# Mutating a minibinder against a Flavobacteriales histidine phosphatase family protein

Target sequence: MRTLYIVRHAKSSWADVGMRDFDRPLNERGLHDAPKMARLFSARNEAVDLLVSSPANRAISTARFFAGELGNAAVQEEQGIYLADVRTLMSIIGKLPDTANHVMIFGHNPGLSELVEHLADGRLGDLPTCAIVRIDLQVESWQEVVTGTGTMAWWDTPKKD

Starting binder: MTEKEIEVAEKVEKIVLKFLKDIKDIPYEAEQPVEDFLDLIYANRVSKKYLTYHLNIAKEKLKDYDDENIKEFIEELEEVIKEL

Backbone model:
């Protein structure tokens, strides 16, 4: 069994219209939500063996809050996650190292919302910023992950307060 | 993307950025569906189906706010989506 945690980056700023999308930082809400959600996740005492993030500022910044709460874990950057579609995300998942049983990925909509529907019988609709979804995959290797191999174990969002 | 989709994407981006610049005093929950248009544009999800779906979400979250910027935003997006 493999575990995939899917995290949409926390809320980002649109204040600087001249800034590249890649470089947009977390806004004040995102800087509140990301550490909060990371602490809530840490309190579950669930294992994470690998953190993989889009290198876009808003995604990697969110991932670093989670890494901090998980004992200063390293975050692997994966360019392919930036604004990826489901096909690209599935390819990335299939290449994850089989030494990692519990992987957390940080990315963007609409691709992450589509990925959740693709892997599991989820009816979440569009994931809000900083949502966390746990998917349990009944596979022995990441390359075996296909449609329908996942079950949604739980999900959480900042708005559940 | 087609030339039409590129033209629509540019118009949607302009409409959304203008709205985010001009709007005041709504909660982040109402802003998020508006900002999601930019995610669609940058991810090349420019279709009548995607844009209409997200416009309906934005309209629902904004329905209780009486503001001329909201009315203009909705009207402009409705007209641009018709071009698809």
């Amino acid at each position: 069994m493999r575990t995939l945690y899917i995290v949409r980056h926390a809320k980002s700023s649109w204040a600087d219209v001249g800034m590249r999308d890649f470089d947009r930082p977390l806004n004040e809400r995102g800087l509140h939500d990301a550490p909060k959600m990371a602490r809530l996740f840490s309190a579950r005492n669930e294992a994470v063996d690998l953190l993989v993030s889009s290198p876009a500022n808003r995604a990697i910044s969110t991932a670093r809050f989670f890494a901090g709460e998980l004992g200063n874990a390293a975050v692997q950057e994966e360019q392919g996650i930036y604004l990826a579609d489901v096909r690209t995300l599935m390819s990335i998942i299939g290449k994850l190292p089989d030494t990692a049983n519990h992987v957390m990925i940080f990315g963007h909509n609409p691709g992450l919302s589509e990925l959740v529907e693709h892997l599991a019988d989820g009816r979440l609709g569009d994931l809000p910023t900083c949502a966390i979804v746990r998917i349990d995959l009944q596979v022995e290797s990441w390359q075996e992950v296909v449609t329908g191999t996942g079950t949604m174990a739980w999900w959480d969002t900042p708005k559940k307060d | 993307m087609t030339e039409k989709e590129i033209e629509v994407a540019e118009k949607v981006e302009k409409i959304v950025l203008k709205f985010l610049k001009d709007i005041k005093d709504i909660p982040y929950e109402a802003e998020q569906p508006v900002e999601d248009f930019l995610d669609l544009i940058y991810a090349n999800r420019v279709s009548k189906k995607y844009l209409t779906y997200h416009l309906n979400i934005a309209k629902e979250k904004l329905k209780d706010y009486d503001d001329e910027n909201i009315k203009e935003f909705i009207e402009e997006l409705e007209e641009v989506i018709k071009e698809l």

All structures and binding effects here were computed, and confirming them would take experiments.

## L38->M/D39->E

In the binder's second helix, L38 lay against target W14, and D39 formed a salt bridge with target R8. The mutant with methionine and glutamate far outperformed the starting design in silico and became the baseline.

M38 still touched W14. E39 kept the R8 bridge, added another to target R58, and hydrogen-bonded to target H9, H108 and the N109 backbone. Its extra methylene probably carried the carboxylate deeper into this basic pocket, although neither mutation was tested alone.

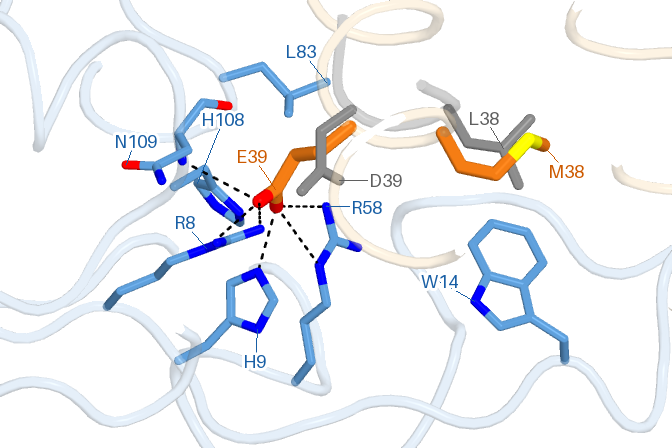
L38->M/D39->E near target R8, W14 and R58, with old side chains gray, new ones orange and target residues blue. The close-ups each come from a single predicted structure, whose polar contacts are dashed; only those that persist from model to model count as bonds in the text.

## E39->D/Y42->R

This mutant shortened the binder's pocket glutamate and put arginine in place of Y42, which rested on target W14 and D21. It ranked worse than the baseline.

R42 bridged to D21 but left W14, while D39 retained only target R8. The new charge pair apparently could not cover those losses.

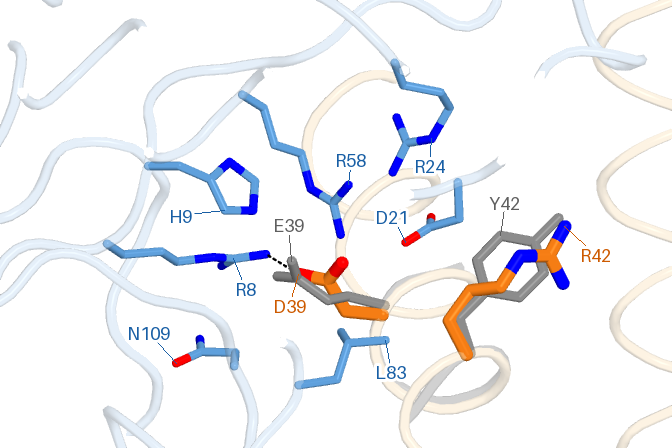
E39->D/Y42->R with target R8, D21, R58 and L83.

## E31->R/A43->F

On binder helix 2, E31 touched target K11 and A43 touched target L83. With arginine and phenylalanine there, the modelled interaction got much weaker.

No reliable binding geometry emerged, so contacts could not explain the result. Repulsion near K11 and crowding near L83 were only possibilities.

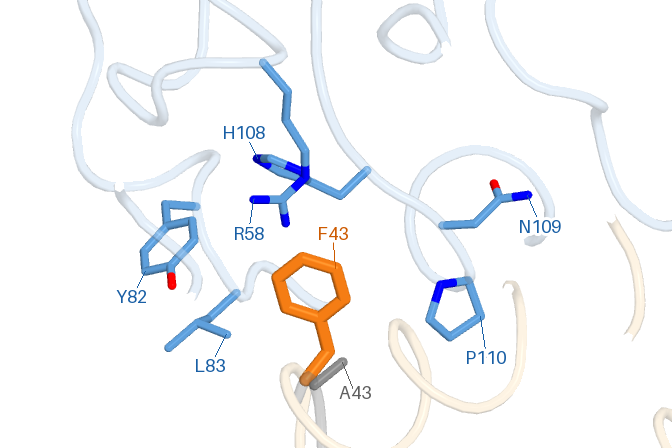
A43->F among target Y82, L83 and P110.

## E31->S/R45->H

Binder E31, beside target K11, became serine. Loop residue R45, which lay on target P110 and bridged to target E114, became histidine. The pair was predicted to be highly damaging.

S31 hydrogen-bonded to K11, and H45 kept P110 but offered E114 only a hydrogen bond. Losing the salt bridge plausibly contributed.

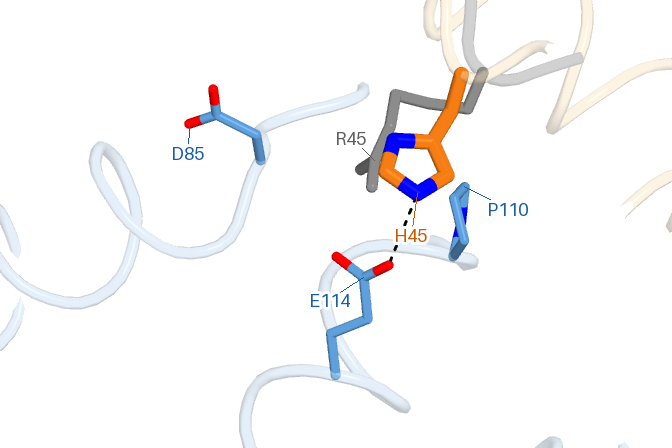
R45->H beside target D85, P110 and E114.

## A43->N/Y50->F

Binder A43 contacted target L83, while Y50, in helix 3, touched target P110 and hydrogen-bonded to target E114. Substituting asparagine and phenylalanine was predicted to destabilize the complex greatly.

N43 reached both L83 and P110, but F50, lacking the hydroxyl, merely grazed E114. Either that lost bond or a polar amide against nonpolar neighbours could have been costly.

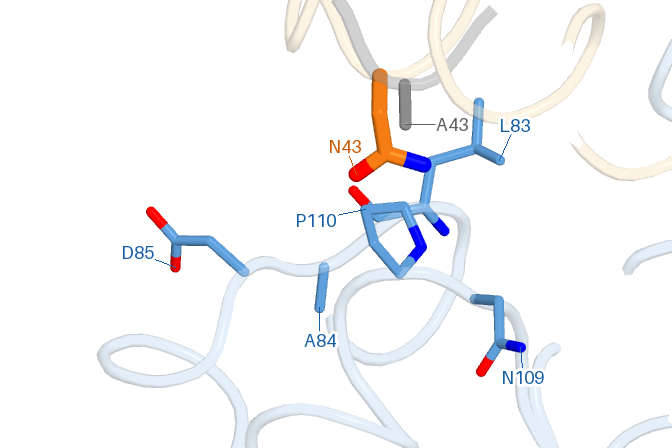
A43->N near target L83, N109 and P110.

## Y28->N/E35->G

In binder helix 2, Y28 leaned on target R29, while E35 bridged to target R24, hydrogen-bonded to target S12 and touched target H9 and T129. The asparagine and glycine mutant underperformed in silico.

N28 made no lasting contact, and G35 only brushed target W14. Besides removing interactions, glycine may have loosened the helix.

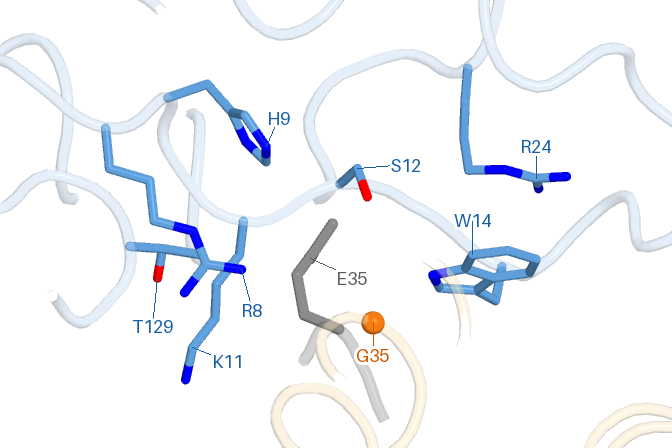
E35->G with target H9, S12, R24 and T129.

## E35->Q/E39->Q

Two binder glutamates became glutamine: E35, paired with target R24, and E39, paired with target R8 and R58. The mutant ranked far worse.

All three salt bridges vanished, leaving Q35 hydrogen-bonded to target S12 and Q39 to target H9. Because glutamine nearly matches glutamate in size, charge probably mattered at one or both positions.

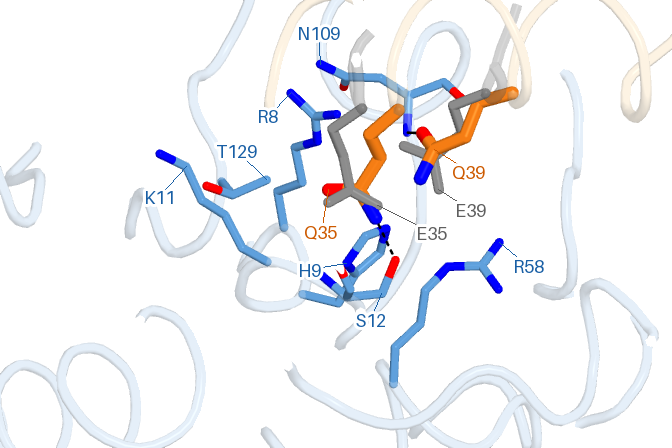
E35->Q/E39->Q facing target R8, H9, S12 and R58.

## Q32->M/E35->I

Binder Q32, in helix 2, touched target K11 and P128 and hydrogen-bonded to target T129, while E35 engaged target S12 and R24. Changing them to methionine and isoleucine made the modelled interaction far weaker.

M32 lay against K11 and T129 without hydrogen bonds, and I35 scarcely reached the target. Nonpolar side chains seemed poorly suited to this polar patch.

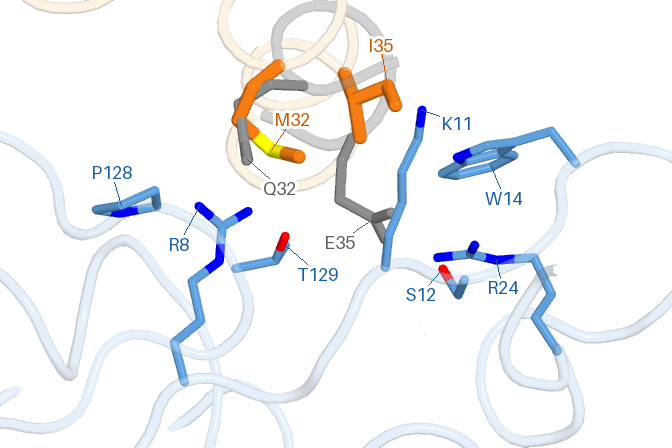
Q32->M/E35->I near target K11, S12, R24 and T129.

## E39->V/A43->I

Valine replaced binder E39 in the target's basic pocket, and isoleucine replaced A43 beside target L83. This mutant underperformed by a wide margin in silico.

I43 added contact with target P110, but V39 only skimmed target N109 and P110. Extra nonpolar contact apparently could not replace the pocket's polar network, and both beta-branched residues may have strained the helix.

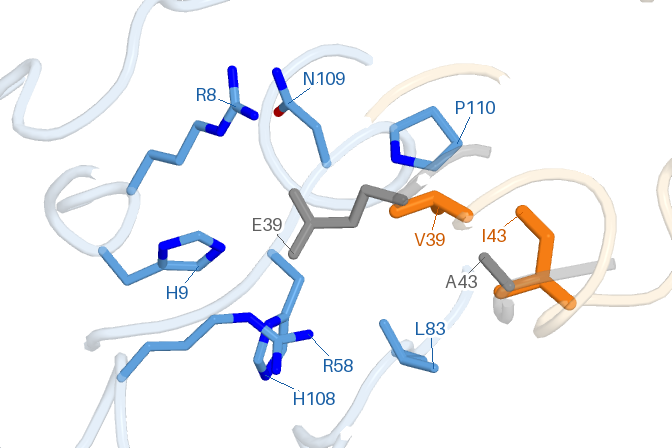
E39->V/A43->I with target R8, R58, L83 and P110.

## M38->F/E39->D

Binder M38, on target W14, became phenylalanine, while pocket residue E39 became aspartate. The combination was predicted to destabilize the complex.

F38 stayed on W14. D39 bridged to both target R8 and R58 but lacked the hydrogen bonds to target H9, H108 and N109, suggesting that reach mattered alongside charge.

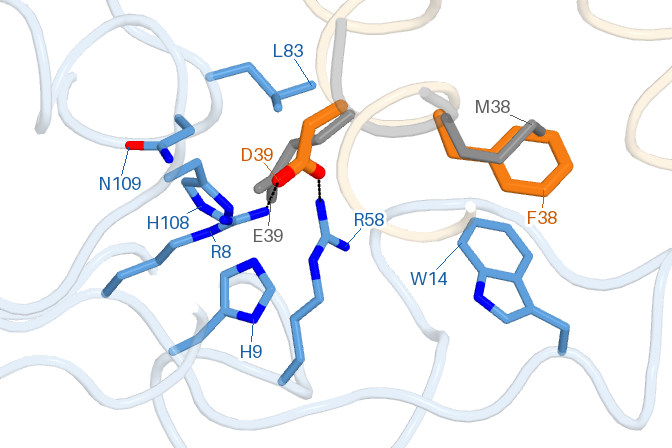
M38->F/E39->D beside target R8, W14, R58 and H108.

## P33->A/Y42->K

In binder helix 2, P33 had no stable target contact, and Y42 touched target W14 and D21. Alanine and lysine were together predicted to be advantageous, and both joined M38 and E39 in the new baseline.

A33 made no steady contact either, and K42 kept the same neighbours. Elsewhere, binder Y28 gained a hydrogen bond to target D33, as did the binder's I26 backbone to target R29. Removing proline may have regularized the helix, or lysine may have complemented the acidic D21.

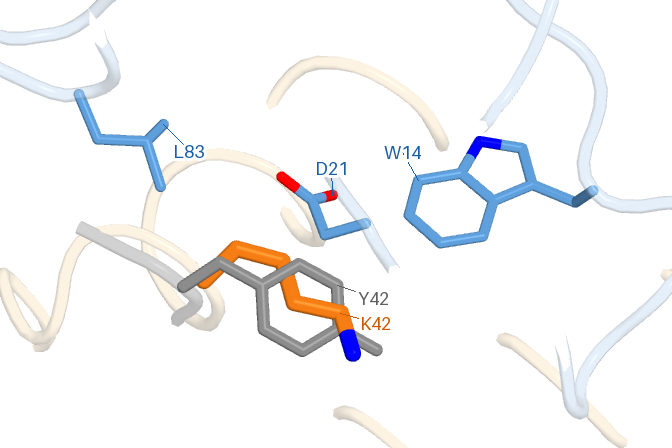
Y42->K against target W14, D21 and L83.

## P27->A/Y28->I

Binder loop residue P27 grazed target R29, while Y28 contacted target K11, R29 and K159 and hydrogen-bonded to target D33. With alanine and isoleucine, the design ranked worse than the new baseline.

A27 remained peripheral. I28 touched target R29 and D161 but lost the other partners, probably for want of tyrosine's broad ring and hydroxyl.

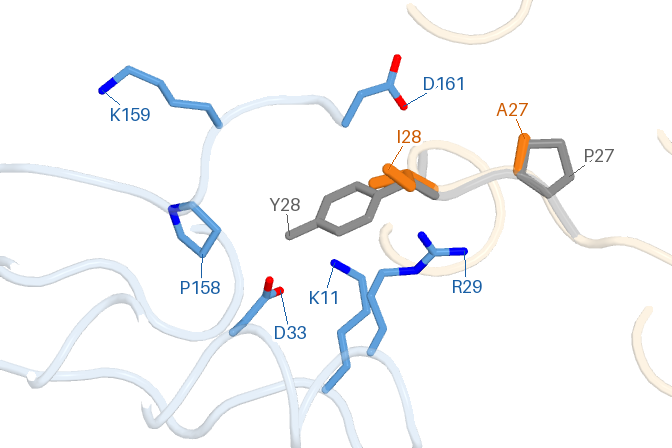
P27->A/Y28->I near target K11, R29, D33 and D161.

## R45->Q/K61->L

Binder R45 bridged to target E114, whereas K61, in helix 3, hardly reached target D161. Mutating them to glutamine and leucine was predicted to be severely damaging.

Q45 stayed on target P110 without the bridge, and L61 had no persistent contact. As with histidine earlier, the result suggested that position 45 benefited from a positive charge.

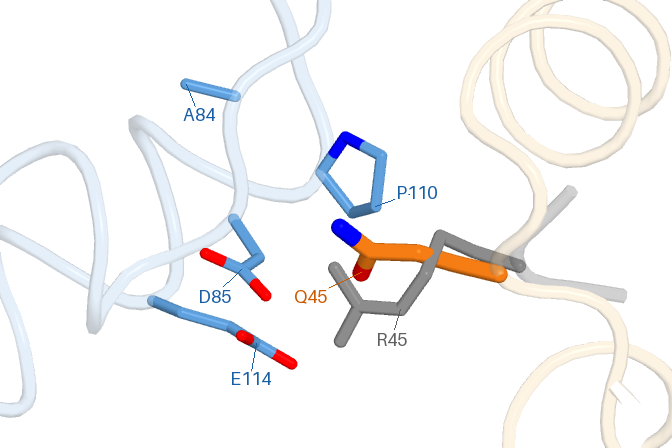
R45->Q with target D85, P110 and E114.

## Q32->S/E39->S

Serines replaced binder Q32, which hydrogen-bonded to target K11 and T129, and E39 in the basic pocket. The modelled interaction got weaker.

S32 bonded only to K11, and S39 only to target R8. Serine was presumably too short to span several partners at either site.

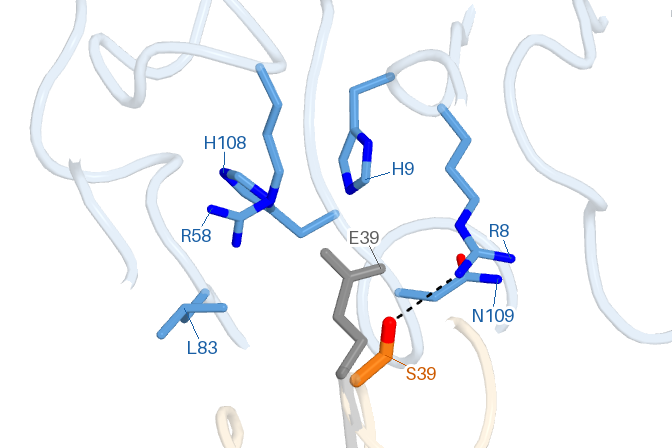
E39->S among target R8, H9, R58 and H108.

## Y28->F/K42->I

Binder Y28, hydrogen-bonded to target D33, became phenylalanine, and K42, against target W14 and D21, became isoleucine. The mutant ranked much worse.

F28 preserved the ring contacts but lost the D33 bond. I42 kept its neighbours and added target L83. The missing hydroxyl, a nonpolar group beside D21, or both could have been responsible.

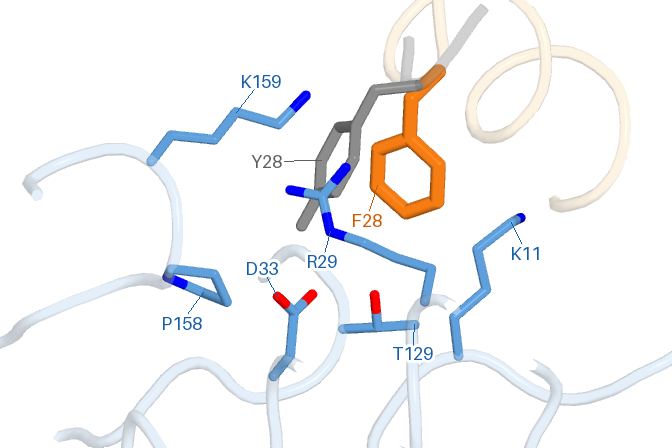
Y28->F beside target K11, R29, D33 and K159.

## L17->F/E39->S

In binder helix 1, L17 lightly touched target V17. It became phenylalanine, while pocket residue E39 became serine. The pair was predicted to be tolerated, ranking about level with the baseline, which was retained.

F17 settled against target W14 and V17, while S39 again bonded only to target R8. Better hydrophobic packing may have offset the lost pocket contacts, but F17 was never tested alone.

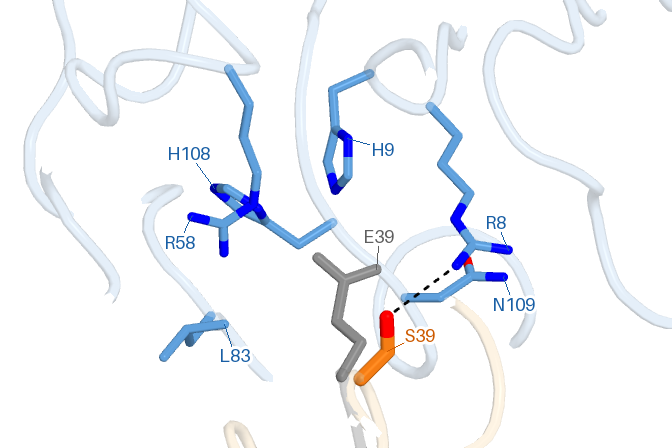
E39->S with target R8, R58, H108 and N109.

## The final design

The best design carried P33->A/L38->M/D39->E/Y42->K. It far outperformed the start in silico, and its interface was modelled with confidence.

Final sequence: MTEKEIEVAEKVEKIVLKFLKDIKDIPYEAEQAVEDFMELIKANRVSKKYLTYHLNIAKEKLKDYDDENIKEFIEELEEVIKEL

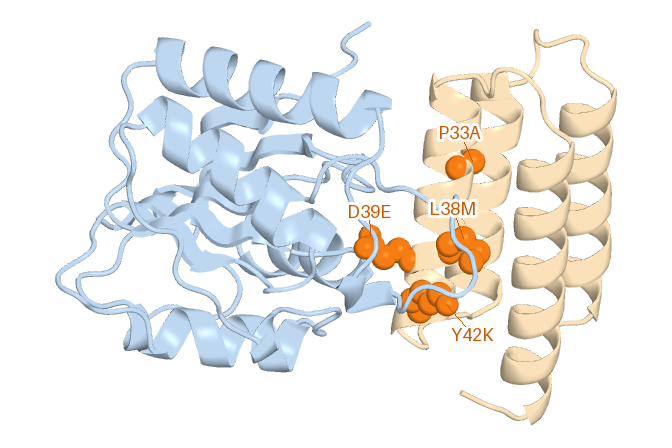
The final complex, with the target pale blue, the binder pale orange and the mutated side chains as orange spheres.

## What the target wants from a binder

The predictions favored an acidic face on binder helix 2, with E39 reaching the pocket of target R8, H9, R58 and H108, D36 also bridging to R8, and E35 engaging target S12 and R24. Around it, they favored hydrogen bonds from binder Y28, Q32 and Y50 to target D33, T129 and E114, respectively, and positive R45 and K42 near target E114 and D21. Nonpolar binder L20 and M38 covered target W14, and the best design had alanine at positions 33 and 43.

Since mutations came in pairs, individual preferences remained inferences. The predictions argued against neutralizing or shortening the binder's glutamates at 35 and 39 without compensation, removing the charge at 45, dropping the hydroxyls at 28 and 50, or enlarging residue 43.